Biochemist: The target is an Activator of Hsp90 ATPase homologue 1/2-like C-terminal domain-containing protein from Rhodobacterales, and the binder is a nanobody, numbered sequentially.

Target: MTETILEKSIYLKATPAQVWAYLTDPEKLAVWFHKPSAPLVDGAYEMFGVESGDRLIWGKVLLAEPFLRLHYTFTIAPMGEQVSTVKWQLTEVAGGTNLSLRHEGMPQGVAAFDLTLAMDKGWDDHLARLRASAHSQQAQ

Starting nanobody: EVQLVESGGGLVQAGGSLRLSCAASGSFSSKYVMGWYRQAPGKQRVVVASINSAGAIHYSNSVKGRFTISRDNAKNTVYLQMNSLKPEDTAVYYCWLREQNGPSYWGQGTQVTVSS

Structure prediction before any mutation:
């Protein structure tokens, strides 16, 4: 069986430092994703729904190379005891930043496929909000 | 390749200060990040502070307001001014450089020990 991996890539009209803030600052994460209790740069973390206040995601930071790469483990309730890994990479290009996501270690098999579909769509929706937010800030 | 040379570590009492420096030599791209990580006994190596080629600066929460990173572009050298040191800052401090599309480079590490 092949490991389930989700990959996404978007371009942002923002510097690597600005994009890094969207990945790590609780207030910026709350705009496009979910809110952690502290900056997402080391140690154990939990993320909470902005409206509900429920704990939605938990894990630990595996790697933080500011402005370049951020890796953390990723567990949500439907995954049970299983642990996935989210890997972000920032690449400065002329005029902006490429932001790449690789989400590895997703549960496999027929029973897990609905979760795969939900995560695939969920990342698309969240990244669209990130792009909209980042480009809104640049216009101001 | 790139070589990183750290200096400035040592033993200091709590509340004291130290200044680390790291000189980079060799050939590397104009798009990079430099800075410091630290590793306390039994802990993973974690970022302390970094500065990229455009001058953007990051501090970990535990050192923000106490440590200051700066850069001398003419010498390809970064400095870490560590003020108000605490016993919890005791660690091996590693200079780090990563090119945007290349490998990471690490110094040999310098010990910082803060006695209570």
């Amino acid at each position: 069986m092949t490991e389930t991996i989700l990959e996404k890539s978007i371009y942002l009209k923002a510097t690597p430092a600005q994009v890094w803030a969207y990945l790590t600052d609780p207030e910026k994460l709350a705009v496009w994703f979910h809110k952690p209790s502290a900056p997402l740069v080391d140690g154990a973390y939990e993320m909470f729904g902005v409206e509900s206040g429920d704990r939605l995601i938990w894990g630990k930071v595996l790697l933080a190379e500011p402005f370049l790469r951020l890796h953390y483990t990723f567990t949500i309730a439907p995954m049970g005891e299983q642990v996935s890994t989210v890997k972000w990479q920032l690449t400065e290009v002329a005029g902006g930043t490429n932001l790449s996501l690789r989400h590895e270690g997703m549960p496999q098999g027929v029973a897990a496929f609905d979760l795969t579909l939900a995560m695939d769509k969920g990342w698309d929706d969240h990244l669209a909000r990130l792009r909209a937010s980042a480009h809104s800030q640049q216009a101001q | 390749e790139v070589q990183l040379v750290e200096s400035g570590g040592g033993l200091v009492q709590a509340g004291g200060s130290l200044r680390l420096s790291c000189a980079a030599s060799g050939s590397f791209s104009s798009k990079y990040v430099m800075g410091w990580y630290r590793q306390a006994p039994g802990k993973q190596r974690v970022v302390v502070a970094s500065i990229n080629s455009a001058g953007a600066i990051h501090y970990s929460n535990s050192v923000k307001g106490r440590f200051t990173i700066s850069r001398d572009n003419a010498k390809n050298t970064v400095y870490l001014q560590m003020n108000s040191l605490k016993p919890e800052d005791t660690a091996v401090y590693y200079c780090w450089l990563r090119e945007q599309n290349g490998p990471s480079y690490w110094g040999q590490g310098t010990q910082v020990t803060v006695s209570s």

How does it sit?

Structural biologist: All structures and binding effects here are computed, not measured. The nanobody's V33, N52, A56 and H58 gather around the target's loop residue F67, with framework V47 against neighboring target P66. In CDR3, W96 and R98 touch the target's E65 and L68, with R98 forming a salt bridge to E65. Binder K31 and Q100 reach the target's strand residue E92.

Biochemist: What do N52->S and A56->R do in CDR2?

Structural biologist: The predicted effect is strongly negative. Both original residues lie against the target's F67, and the variant has no reliable placement. Arginine may be hard to fit here, but the substitutions aren't separated.

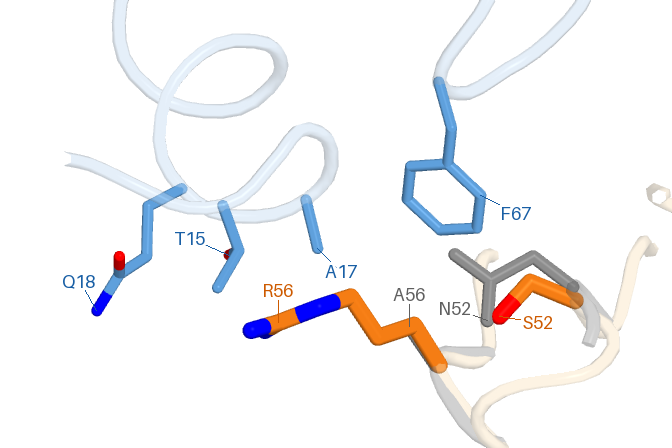
N52->S and A56->R on the earlier pose near target T15, A17, Q18 and F67, with old side chains gray, new ones orange and target residues blue. Here and below, any dashes link polar atoms that lie close in one sampled model; only those that persist from model to model count as bonds in the text.

Biochemist: And N52->S with A54->E and Y59->T?

Structural biologist: That comes out behind in the prediction. Of these CDR2 residues, only N52 has a steady contact, with target F67. The variant's position is uncertain, so contacts can't identify the cause.

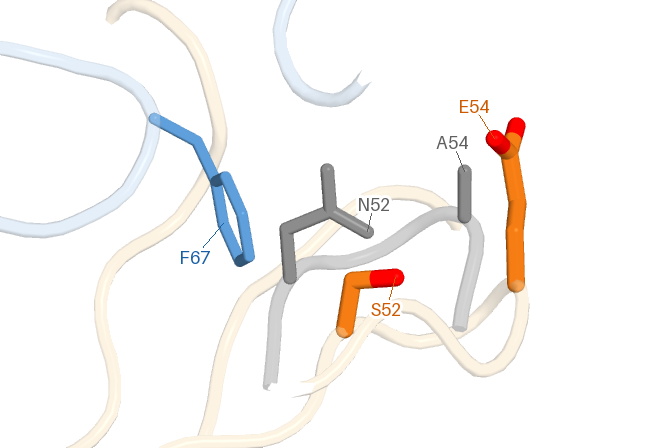
N52->S and A54->E beside target F67.

Biochemist: What about N52->I, A56->G and N101->D?

Structural biologist: The variant is predicted to bind far more weakly, with no dependable pose. Two residues touching target F67 change, one gaining a branched hydrophobic side chain and the other losing its methyl group. CDR3 also gains a negative charge where N101 grazes target T91. Any of these could contribute.

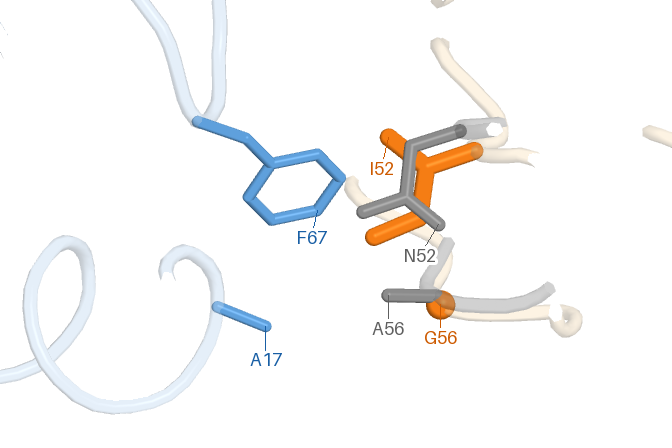
N52->I and A56->G on the earlier pose, with target A17 and F67.

Biochemist: Suppose we take N52->G, A56->I and Q100->K?

Structural biologist: It falls far behind in the prediction. Besides altering those F67 contacts on the target, it replaces a glutamine that rests on target T91 and E92 and hydrogen-bonds to E92's backbone. Lysine might complement that glutamate, but no clear binding mode emerges.

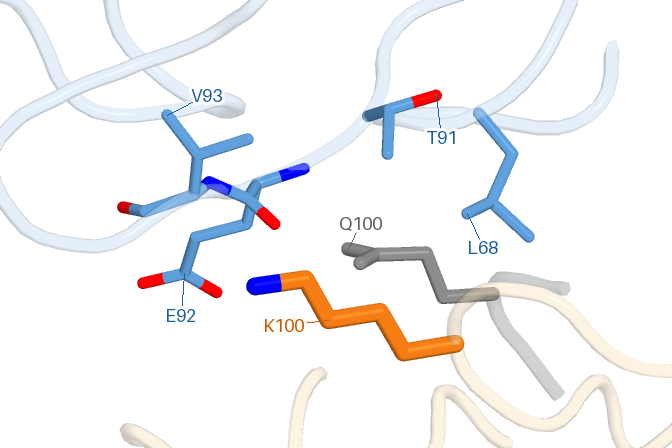
Q100->K on the earlier pose, near target L68, T91, E92 and V93.

Biochemist: How about S50->G with N52->S?

Structural biologist: This pair is predicted to be beneficial and becomes the template. Binder S52 keeps the contact with target F67, while position 50 goes from brushing target P66 and F67 to brushing only F67. Binder H58 gains a hydrogen bond and packing with the target's helical W20. Smaller side chains plausibly let CDR2 settle closer.

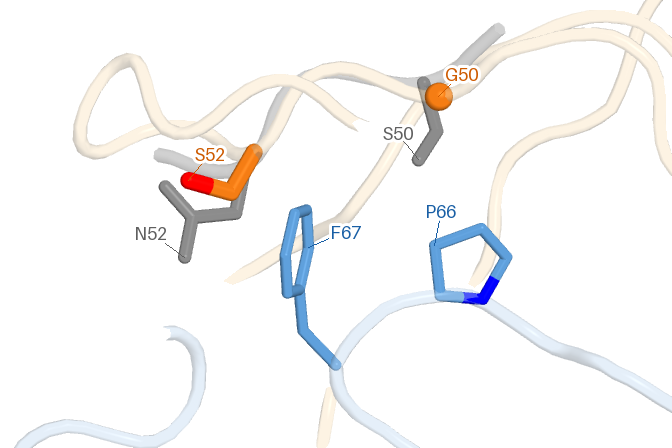
S50->G and N52->S beside target P66 and F67.

Biochemist: From there, S52->W and R98->W?

Structural biologist: They are predicted to be highly deleterious, and the pose becomes uncertain. Tryptophan may be too bulky for serine's spot against target F67. Replacing R98 removes a like charge near target R69, but also the salt bridge to target E65.

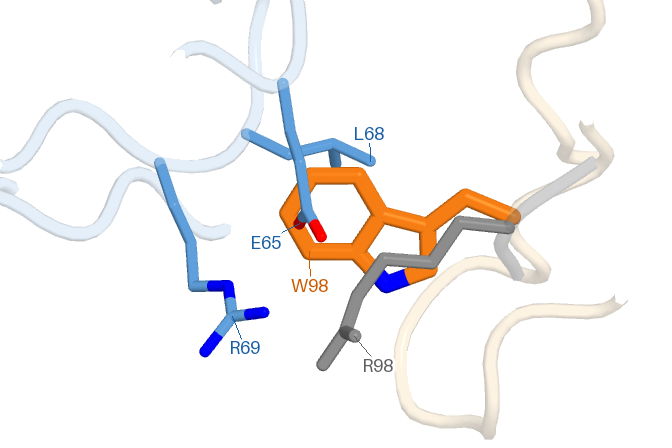
R98->W on the earlier pose, with target E65, L68 and R69.

Biochemist: What happens with G50->Q and S52->I?

Structural biologist: Predicted binding is much weaker. Both substitutions enlarge small residues facing target F67, and the nanobody has no convincing placement. Crowding is a reasonable inference.

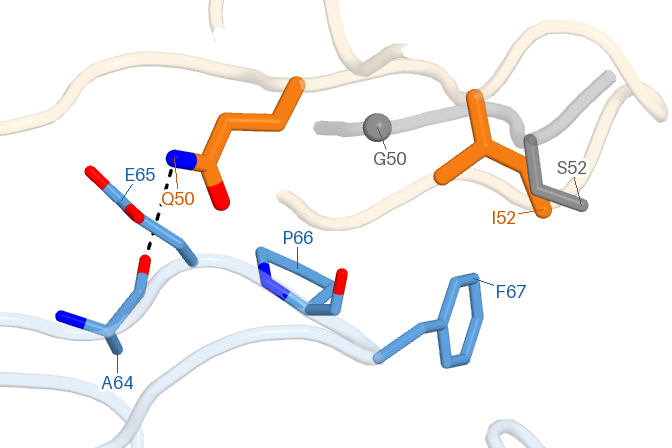
G50->Q and S52->I near target A64, E65, P66 and F67.

Biochemist: And K31->R, G50->S and S52->L?

Structural biologist: The predicted effect is large and negative, leaving no trustworthy pose. In CDR1, arginine could in principle preserve K31's salt bridge to target E92, and serine at 50 is the starting residue. That makes leucine against target F67 my suspect, though it isn't isolated.

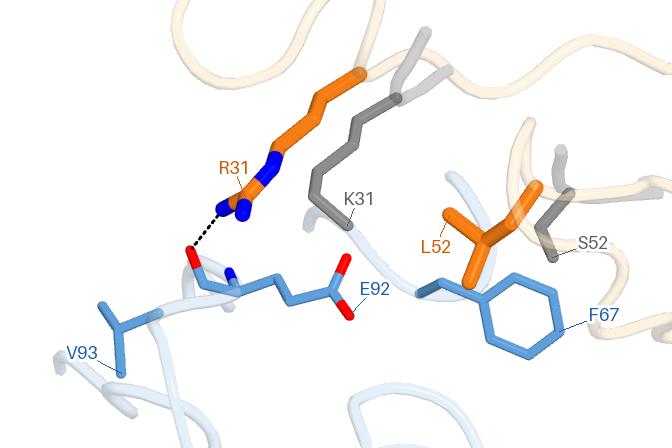
K31->R and S52->L with target F67, E92 and V93.

Biochemist: What of I57->M and R98->L?

Structural biologist: These come out well behind in the prediction. CDR2's I57 only skims target F67, whereas R98 pairs with target E65 and touches L68. Leucine offers packing but no charge, which may matter, although the variant's pose is unresolved.

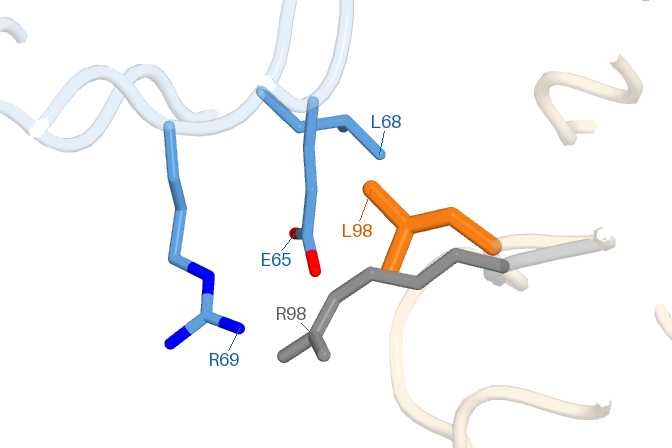
R98->L on the earlier pose, beside target E65, L68 and R69.

Biochemist: How do Y32->F in CDR1 and Y59->T in CDR2 fare?

Structural biologist: The variant is predicted to bind more tightly and takes over as the template. Neither position contacts the target steadily, before or after. Binder R98 gains contact with target R69, and binder H58 loses its packing against target W20. Those changes don't explain the gain.

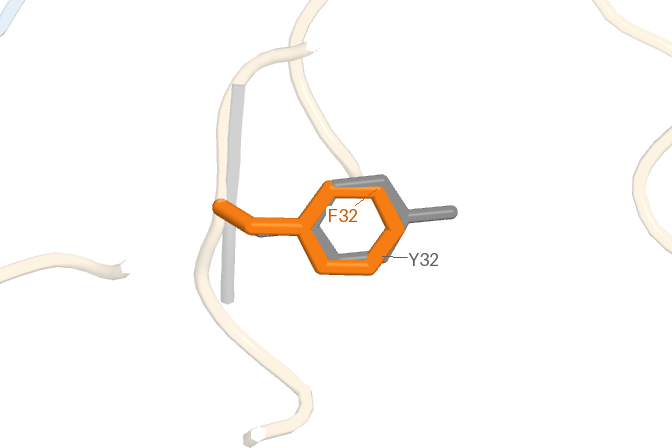
Y32->F, with no target residue close enough to draw.

Biochemist: Then G50->S, S52->L and P103->G?

Structural biologist: That set is predicted to be strongly deleterious, with no settled pose. It adds bulk facing target F67. CDR3's P103 has no steady contact, but glycine there could loosen the loop.

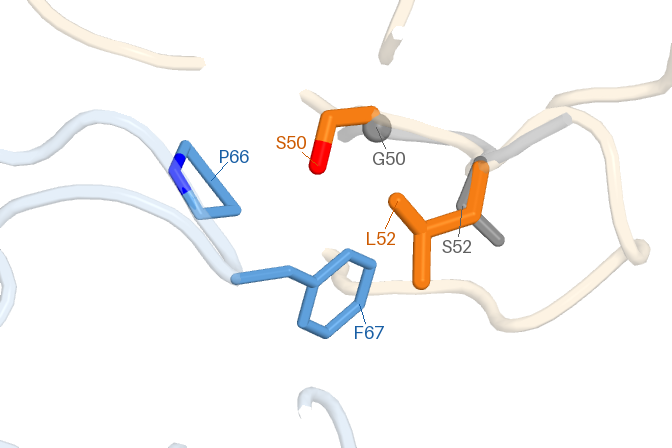
G50->S and S52->L next to target P66 and F67.

Biochemist: What about A54->E, A56->R and Q100->G?

Structural biologist: Together they come out ahead in the prediction, giving a new template with a shifted pose. Binder E54, where alanine made no steady contact, hydrogen-bonds to target T15. Position 56 leaves target F67, and its arginine lies along the target's helical A17 and Q18. G100 gives up glutamine's hydrogen bond and only grazes target E92.

Elsewhere, binder H58 gains packing with target W20 and V41, and binder N61 bonds to target P39's backbone. The binder's V33, Y37 and W96 lose contacts with target L68, A64 and E65, respectively. A54->E and A56->R each appeared in losing variants, so their value seems to depend on context, perhaps on this shift.

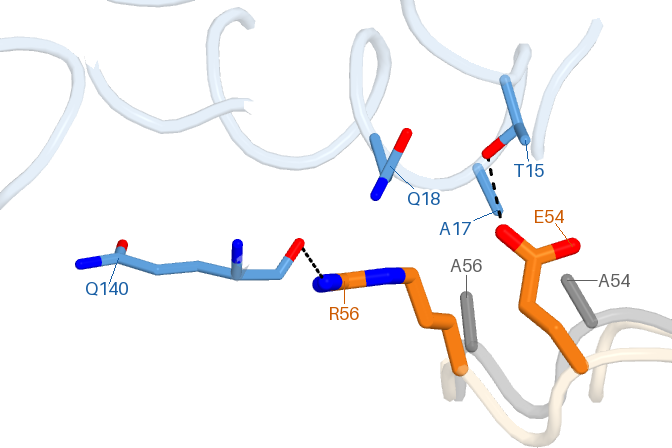
A54->E and A56->R near target T15, A17, Q18 and Q140, with the old binder laid onto the new pose.

Biochemist: And S52->D with H58->Q?

Structural biologist: The prediction puts them far behind. Binder D52 still touches target F67. Binder Q58 keeps the hydrogen bond to target W20 but loses histidine's packing against W20 and F67. The binder's E54 loses target T15 and its R56 loses target Q18, despite new contacts with target D42 and A64. The flat histidine ring may suit these aromatics better, or aspartate's charge may be unwelcome.

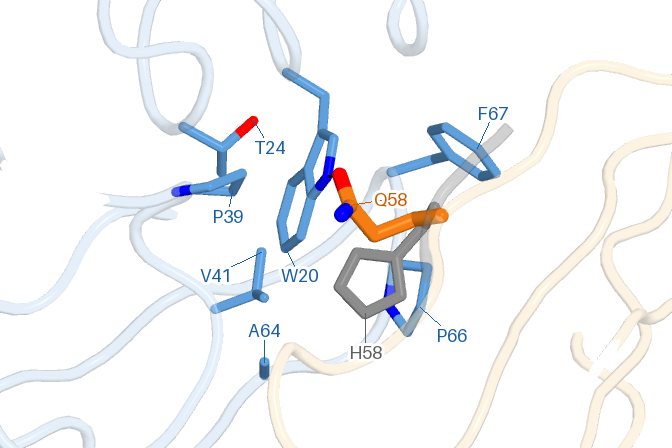
H58->Q among target W20, P39, V41, P66 and F67.

Biochemist: What do G50->E and I57->N do?

Structural biologist: Their predicted effect is sharply negative, and the placement is unreliable. Both original residues lightly touch target F67. Charged and polar replacements may be costly to bury by that nonpolar ring.

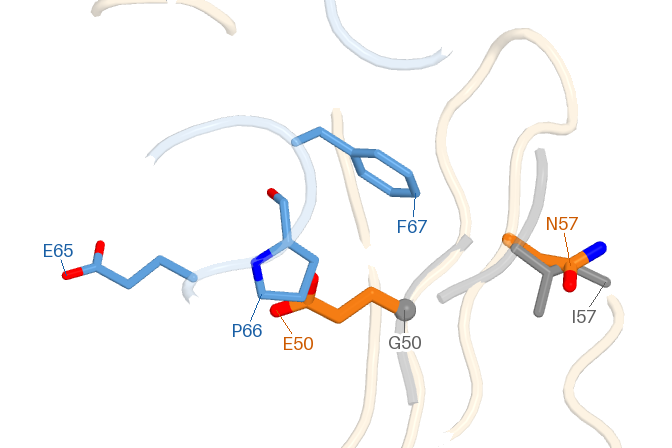
G50->E and I57->N on the earlier pose, near target E65, P66 and F67.

Biochemist: And I57->S with R98->Q?

Structural biologist: This variant is predicted to bind much more weakly, without a credible pose. Serine removes hydrophobic bulk near target F67. In this template, R98 hydrogen-bonds to target P66's backbone and leans on L68, and the shorter glutamine may not manage both.

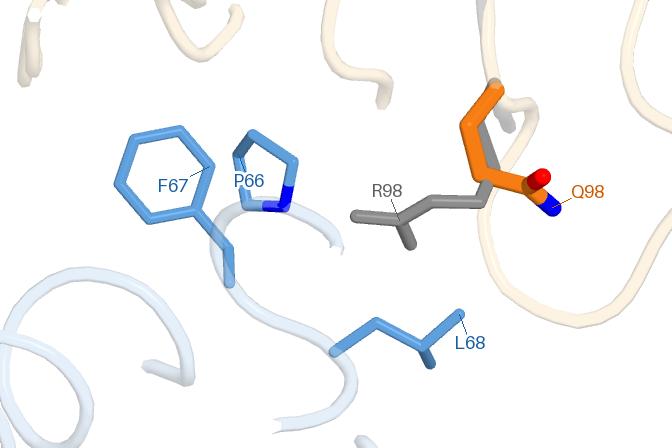
R98->Q on the earlier pose, with target P66, F67 and L68.

Biochemist: Which design is best overall?

Structural biologist: The template carrying Y32->F, S50->G, N52->S, A54->E, A56->R, Y59->T and Q100->G. It comes out far ahead of the start in the prediction, with a confidently modelled interface.

Final nanobody: EVQLVESGGGLVQAGGSLRLSCAASGSFSSKFVMGWYRQAPGKQRVVVAGISSEGRIHTSNSVKGRFTISRDNAKNTVYLQMNSLKPEDTAVYYCWLREGNGPSYWGQGTQVTVSS

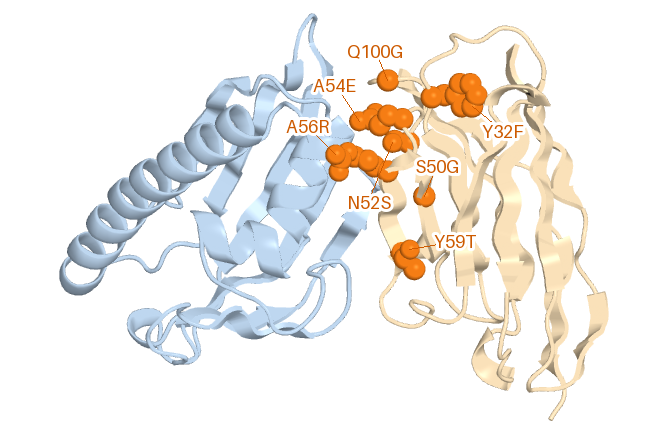
The final complex, with the target pale blue, the binder pale orange and side chains that differ from the start as orange spheres.

Biochemist: So what does this target want?

Structural biologist: The predictions favor close packing around its P66, F67 and L68, supplied by the binder's V33, V47, S52, H58, W96 and R98. They favor small residues at binder positions 50 and 52, and histidine at 58 to reach target W20. Around the edge, binder E54 bonds to target T15, binder R56 covers target A17 and Q18, and binder N61 bonds to target P39 and D42. Binder K31 and N101 hold target E92 through a salt bridge and a hydrogen bond to its backbone.

The predictions disfavor large or acidic side chains at binder 50 and 52, and replacing binder I57 or R98. Every variant combines substitutions, so these preferences for individual positions remain inferences.